# Tuning a helical minibinder against a Sphingomonadales AraC family regulator

Target sequence: MGEQVLLASGHEPPRELLRRSLAEALLRIAAEECGQPARQHGDRLVTRFQALVEAHCRRERRLAFYAQGLCCTERTLTRRVGEALGVSPMDYLHQRLAVEATRLLRFTNASCADVADELSFEDPSYFSRWYRRMTGRRPSTISGRQRAGRGSS

Starting binder: SEEKLEIFFRVKARFDRHLARQYKKLLRSIREDPGMSEKEARDTIAFFNEVKGEMYQLLIDIFSQ

In silico complex, binder last:
Amino acid sequence: MGEQVLLASGHEPPRELLRRSLAEALLRIAAEECGQPARQHGDRLVTRFQALVEAHCRRERRLAFYAQGLCCTERTLTRRVGEALGVSPMDYLHQRLAVEATRLLRFTNASCADVADELSFEDPSYFSRWYRRMTGRRPSTISGRQRAGRGSS
Amino acid sequence: SEEKLEIFFRVKARFDRHLARQYKKLLRSIREDPGMSEKEARDTIAFFNEVKGEMYQLLIDIFSQ
């Protein structure tokens, strides 16, 4: 193997080269996505999928449910959503659910446990870990209720 | 806003794919390096995961207000 994945040929410590390389990639991707207009696609099945997710994501997370509602196979749905949106149907659903969770946490008086329940997470601890995995933030950091602290209990 | 969070998720999805590609390259490089010890391999992987966490924090910072 001629290439040293973490080693530079010259002037930087190998560990700093990895940091810089990944940071540059992230910043490039961010700039490209921020500089683009809202993405549009012409796939009517995917548009219907997105509508079903809006209507059902709080209570239904099984791919089969969405494929059945669209009268297509899971394979077809996965392929078409991947082509149109760049993610799997389940990733899209989880992303949409994270948007909803953020809205509830930020703009209502709901506790983290109430939001977890509203979104059909049986375990608030699992909801918190899932939310952090999706957004990089804990629910307590976003919640207006939690951020305001605890006056009386 | 919803639009800003939607952009965040598109960036994250693309960056996740980039990280997966870089991780595969890392594992191949480790496998093909006859001079690398098991400890060095583990340390290299641990460092990659450390930097991954730093990049997710950077992503959050870019889109936080």
């Amino acid at each position: 193997m001629g290439e040293q994945v973490l080693l530079a040929s010259g002037h930087e410590p190998p560990r700093e080269l990895l940091r810089r390389s990944l940071a540059e990639a992230l910043l490039r991707i961010a700039a490209e996505e921020c500089g683009q207009p809202a993405r549009q696609h012409g796939d009517r099945l995917v548009t219907r999928f997105q509508a079903l997710v809006e209507a059902h994501c709080r209570r239904e997370r099984r791919l089969a449910f969405y494929a059945q509602g669209l009268c297509c196979t899971e394979r077809t749905l996965t392929r078409r959503v991947g082509e149109a949106l760049g993610v799997s149907p389940m990733d899209y659903l989880h992303q949409r659910l994270a948007v909803e969770a953020t809205r509830l946490l930020r703009f209502t008086n709901a506790s983290c446990a109430d939001v977890a329940d509203e979104l059909s997470f049986e375990d608030p601890s699992y909801f918190s870990r899932w939310y952090r995995r999706m957004t990089g933030r804990r629910p307590s950091t976003i919640s207006g209720r939690q951020r305001a602290g605890r006056g009386s209990s | 806003s919803e639009e800003k969070l939607e952009i965040f998720f598109r960036v994250k999805a693309r960056f996740d794919r980039h990280l997966a590609r870089q991780y595969k390259k890392l594992l191949r490089s480790i496998r093909e390096d006859p001079g690398m010890s098991e400890k060095e391999a583990r340390d290299t992987i641990a460092f990659f995961n450390e930097v991954k966490g730093e990049m997710y924090q950077l992503l959050i910072d870019i889109f936080s207000q």

The target is an AraC family transcriptional regulator from Sphingomonadales, possibly just one domain of it. The 65-residue binder lays two helices against a hydrophobic strip formed by target L18, L22, L26 and I29, flanked by charged R19, E32 and E33. Its first helix also reaches target Q95 and V99.

Every structure and outcome here is computed, and none is measured. Each round modifies the incumbent, the best design so far.

## Round 1: F9→R, R10→F

The predicted interface with F9→R and R10→F is likely worse than the incumbent's. Binder F9 packs against target Q95, A98, V99 and M134, whereas arginine finds no stable partner. F10 still touches target E33 but cannot keep the salt bridge. The pose shifts and the starting design stays.

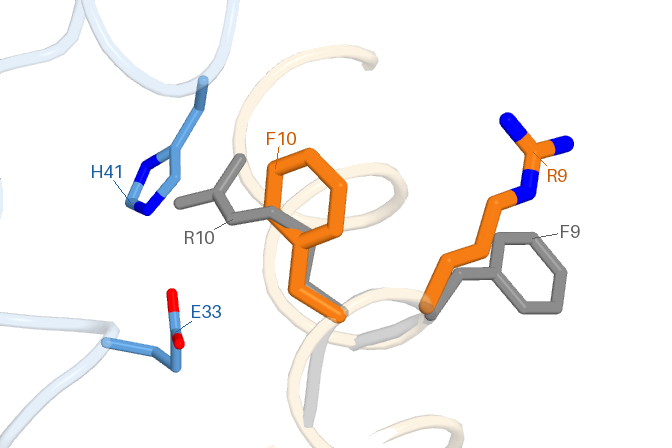
F9→R and R10→F near target E33 and H41, old binder overlaid on the new pose, with old side chains gray, new ones orange and target residues blue. Only one of the repeated predictions is pictured each time, with dashes for its possible hydrogen bonds; some don't hold up in repeat predictions, and the text doesn't count them.

## Round 2: L5→I, R14→G

With L5→I and R14→G, the binder is predicted to bind far less readily. Isoleucine loses the leucine's contact with target V99. Glycine gives up salt bridges to target E32 and E33 and only grazes I29. It may also weaken the helix, and the binder moves.

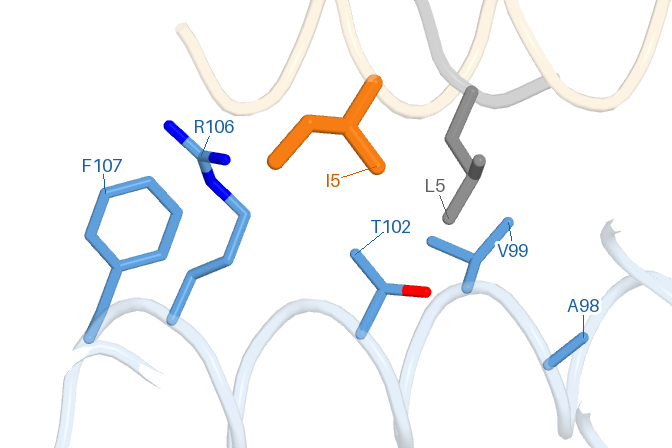
L5→I with target A98, V99, T102, R106 and F107.

## Round 3: D43→E, E54→D, L59→V

The computed affinity of the D43→E, E54→D and L59→V variant is lower than the incumbent's. Binder D54 still pairs with target R19, V59 still meets target L26, and position 43 remains peripheral. These shorter side chains at 54 and 59 may contribute to a shift that separates binder I62 from target L27.

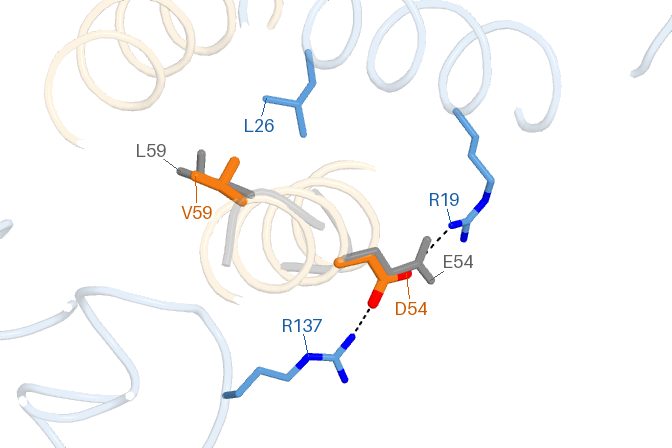
E54→D and L59→V near target R19 and L26, old binder overlaid on the new pose.

## Round 4: L26→V, F47→M, F48→L

Were the binder to take on L26→V, F47→M and F48→L, the expected result would be little change in binding. Binder V26 rests on target L6, and L48 keeps target L18. M47 retains target R15 while trading L18 and R19 for P14. This end seems to accept other hydrophobic residues, but the incumbent stays.

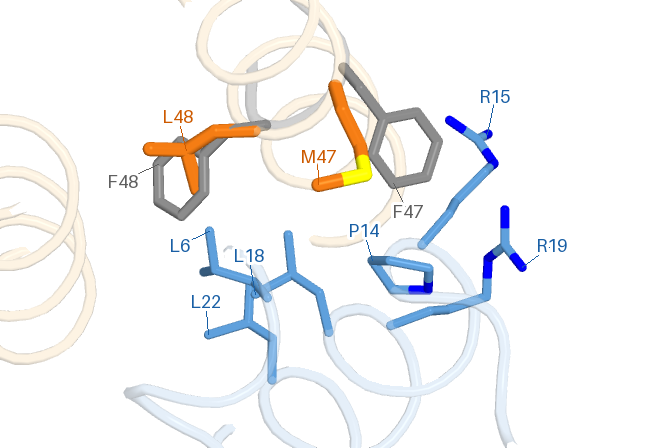
F47→M and F48→L with target P14, R15, L18 and R19.

## Round 5: R10→Q, F15→Y, E32→D

Predicted affinity for the R10→Q, F15→Y and E32→D variant goes down. Neutral glutamine forfeits the salt bridge to target E33. Tyrosine keeps target L26 and I29 and hydrogen-bonds to the backbone of L22, though its hydroxyl may fit poorly on this greasy strip. Binder position 32 has no lasting contact either way.

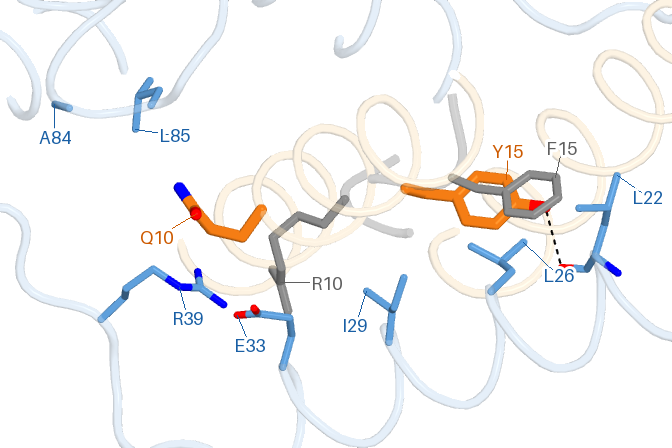
F15→Y and R10→Q with target L22, L26, I29 and E33.

## Round 6: L5→F, V11→K

If we introduce L5→F and V11→K, the models show tighter binding. Binder L5 reaches only target V99, while the broader ring also covers Y92, Q95 and R96. Lysine keeps the valine's packing on target I29 and A30 and adds hydrogen bonds to the backbone of I29 and E32. The pose shifts, bringing binder F8 onto target V99 and binder E6 to target Q50. Either change could be responsible, and both enter the new incumbent.

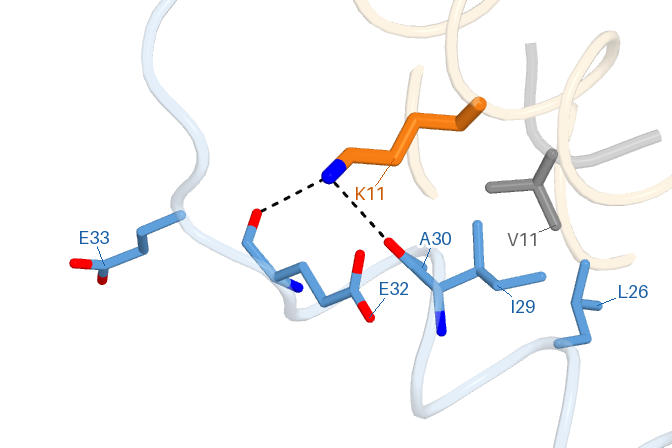
V11→K with target I29, A30, E32 and E33.

## Round 7: E2→W, F15→L

The modelled interface with E2→W and F15→L is likely far worse than the incumbent's. Tryptophan moves from the glutamate's partner, target E54, to T47, Q50 and A51. Leucine keeps target I29 but misses L26, plausibly leaving a hydrophobic gap. Binder K11 also loses its hydrogen bond to target I29.

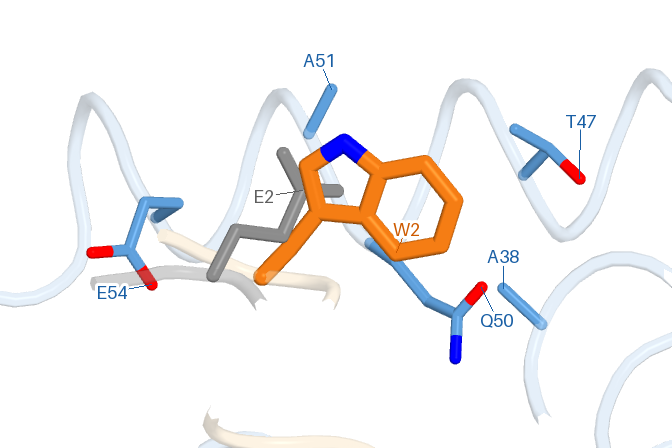
E2→W with target T47, Q50, A51 and E54.

## Round 8: D43→N, M55→Y

Carrying D43→N and M55→Y, the binder is expected to engage the target much less readily. No reliable pose emerges, so only the old contacts are informative. Binder D43 merely brushes target R15, but M55 nestles among target L22, A23 and L26, where a rigid tyrosine may not fit.

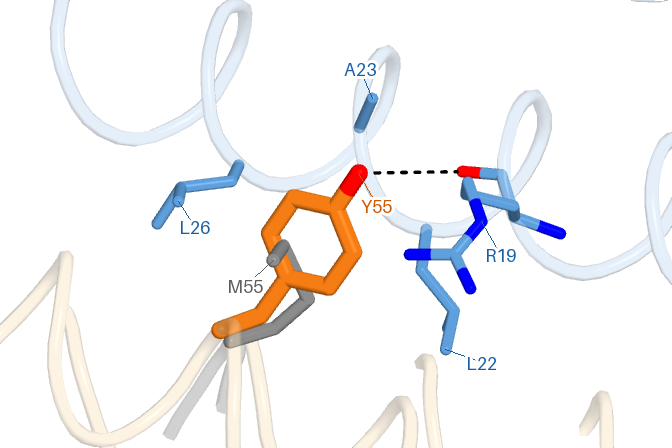
M55→Y with target L22, A23 and L26.

## Round 9: R14→G, E54→M

The R14→G and E54→M variant's affinity appears far lower in the predictions, and its placement is uncertain. The changes remove the charges that pair binder R14 with target E32 and binder E54 with target R19, so each helix probably loses an anchor.

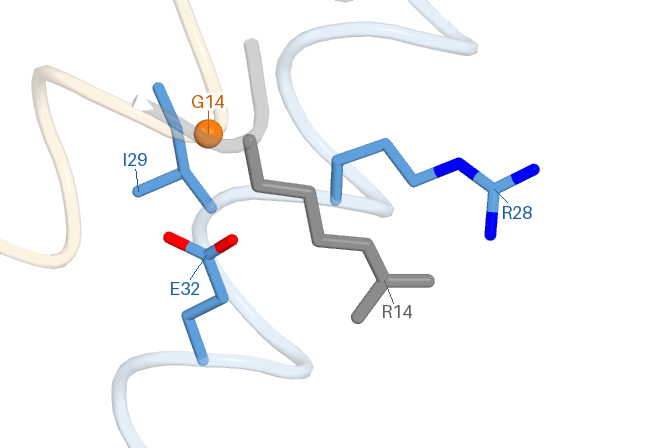
R14→G with target R28, I29 and E32.

## Round 10: F5→L, F15→M, L26→A

Adopting F5→L, F15→M and L26→A would bring a large predicted loss of binding, with no dependable pose. The binder loses the ring covering target Y92 and V99 and the ring against target L26 and I29, and slimmer replacements presumably fill less space. Binder L26 has no persistent target contact.

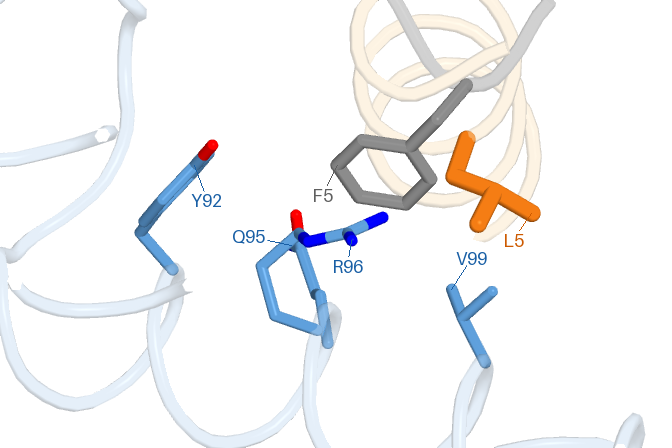
F5→L with target Y92, Q95, R96 and V99.

## Round 11: F48→H, L59→R, I60→L

Predicted affinity for the F48→H, L59→R and I60→L variant drops sharply, and the binding mode is unresolved. Binder F48 lies on target L18 and L22, and L59 on target L26, so polar replacements probably suit them badly. I60→L reshapes a side chain that fits against target V99, T102 and T135.

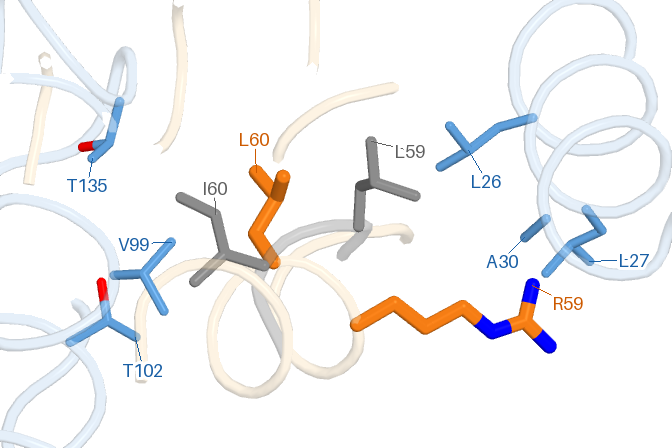
I60→L and L59→R near target L26, V99 and T102, overlaid on the earlier pose.

## Round 12: F5→Q, M55→L, L59→M

Introducing F5→Q, M55→L and L59→M gives much looser computed binding and no trustworthy pose. Glutamine removes the ring over target Y92 and V99. The other changes stay hydrophobic but reshape the surface facing target L26, and their share of the loss is unknown.

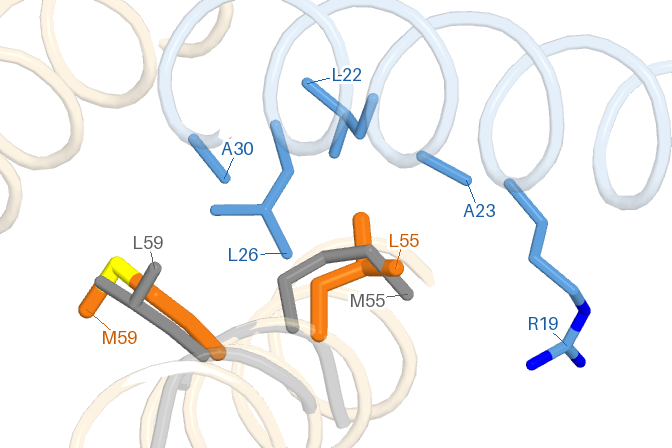
M55→L and L59→M near target L22, A23 and L26, overlaid on the earlier pose.

## Round 13: E6→Y, Q65→K

The predicted interface with E6→Y and Q65→K is likely much poorer, with no settled position for the binder. Binder E6 hydrogen-bonds to target Q50, where tyrosine may be too bulky, and Q65 scarcely meets target F107. These modest contacts do not explain so large a loss.

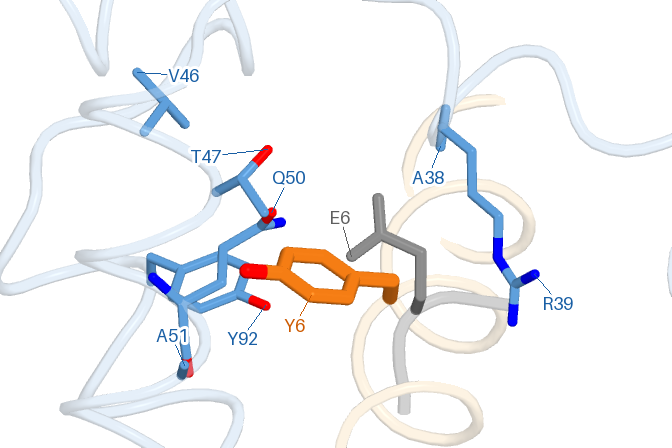
E6→Y near target R39, Q50 and Y92, overlaid on the earlier pose.

## Round 14: R28→K, E54→Y

With R28→K and E54→Y, the binder is modelled as binding far less readily and cannot be placed with confidence. Binder R28 has no steady partner and lysine keeps its charge. The likelier culprit is tyrosine, which cannot form the salt bridge from binder E54 to target R19.

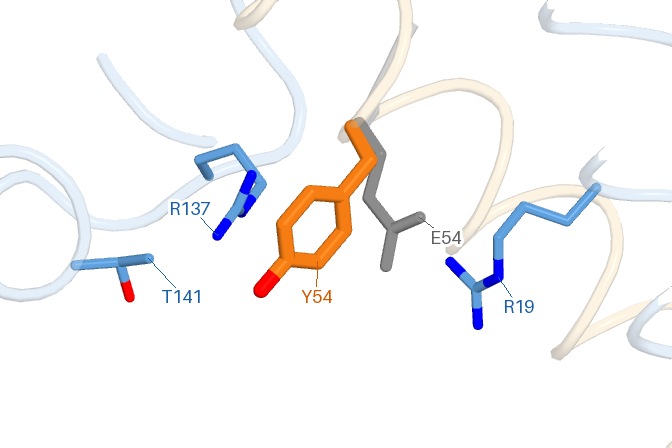
E54→Y near target R19 and R137, overlaid on the earlier pose.

## Round 15: F5→Q, F8→A

The F5→Q and F8→A variant's expected affinity is far below the incumbent's, and its pose is unreliable. Both binder rings press on target V99, and a polar amide and a methyl group probably cannot replace that hydrophobic cover.

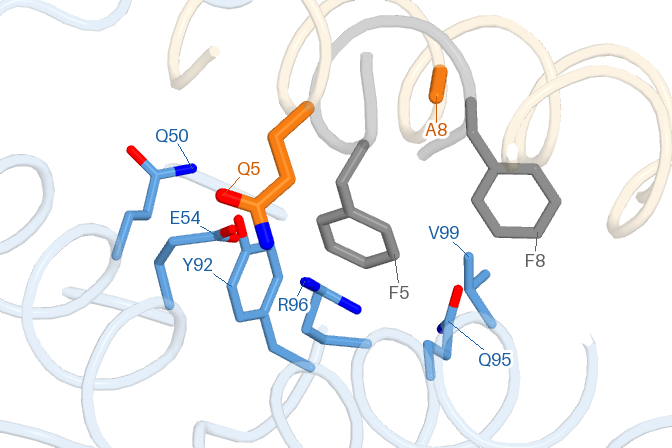
F5→Q and F8→A near target Y92, Q95 and V99, overlaid on the earlier pose.

## Round 16: F9→Q, S64→A

Taking on F9→Q and S64→A would cause a steep loss of predicted binding, leaving no clear pose. Binder F9 sits among target L85, V87, Y92 and Q95, a largely nonpolar patch that likely disfavors glutamine. Binder S64 only skims target V99, R103 and F107.

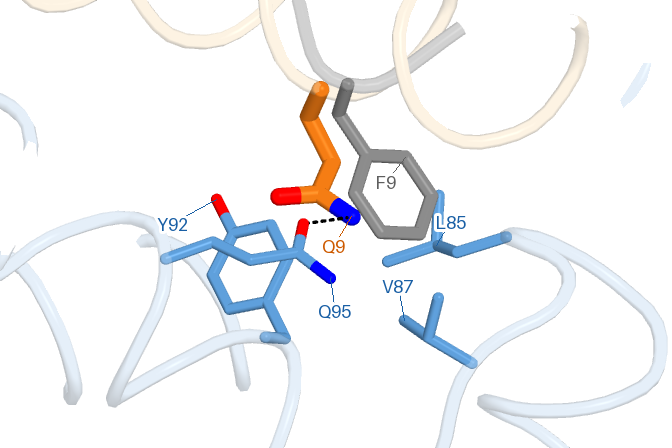
F9→Q with target L85, V87, Y92 and Q95.

## Round 17: K11→A, D33→R, S64→W

Predicted affinity for the K11→A, D33→R and S64→W variant goes up. Alanine gives up the lysine's hydrogen bonds and packs against target E33, so those bonds appear dispensable. Binder R33 reaches target H11 from the loop, where aspartate has no stable contact. Tryptophan covers target V99 and R103, which serine hardly reaches. Binder E3 and E6 also settle against target A38 and R39. No change can be credited alone, and all are kept.

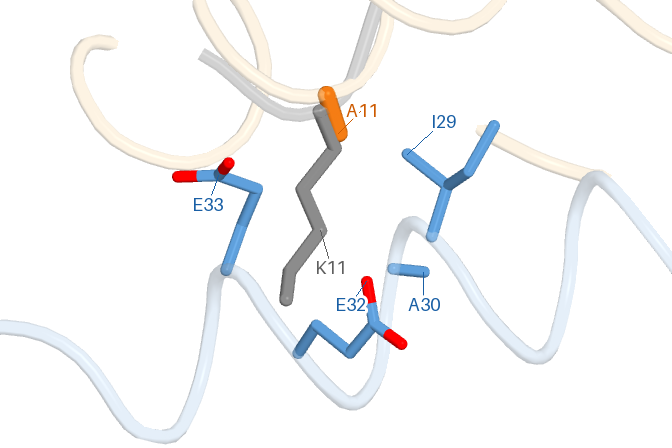
K11→A with target I29, A30, E32 and E33.

## What this target wants

The round 17 design is the best overall, with a confidently modelled interface and far better predicted binding than the start. Its net changes are L5→F, V11→A, D33→R and S64→W.

Final binder: SEEKFEIFFRAKARFDRHLARQYKKLLRSIRERPGMSEKEARDTIAFFNEVKGEMYQLLIDIFWQ

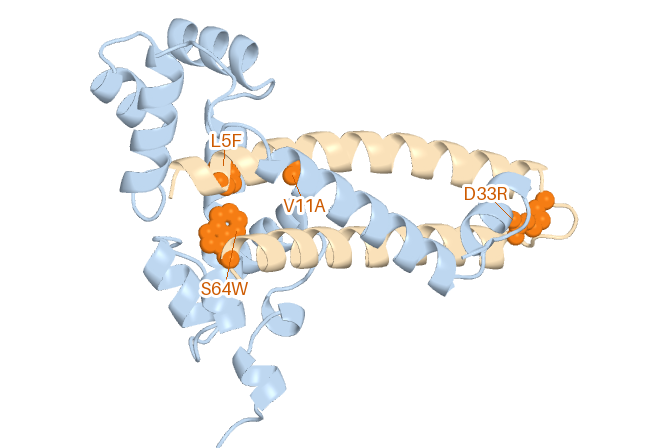
The final complex, target pale blue and binder pale orange, with side chains that differ from the start as orange spheres.

The predictions favor aromatic cover of the target surface from L85 to R103, supplied by binder F5, F8, F9 and W64, alongside aliphatic I60. On the target's L22, L26 and I29 strip, they favor phenylalanine at binder position 15, methionine at 55 and leucine at 59.

At the edges, they favor complementary charges: binder R10 and R14 facing target E33 and E32, and binder E54 facing target R19. Binder position 11 can be small, and 47 and 48 tolerate other hydrophobic residues.

They argue against shrinking the rings at 5, 8, 9 and 15, putting polar groups on the hydrophobic faces, or removing those salt bridges. Every round combines changes, so each single-position preference remains an inference.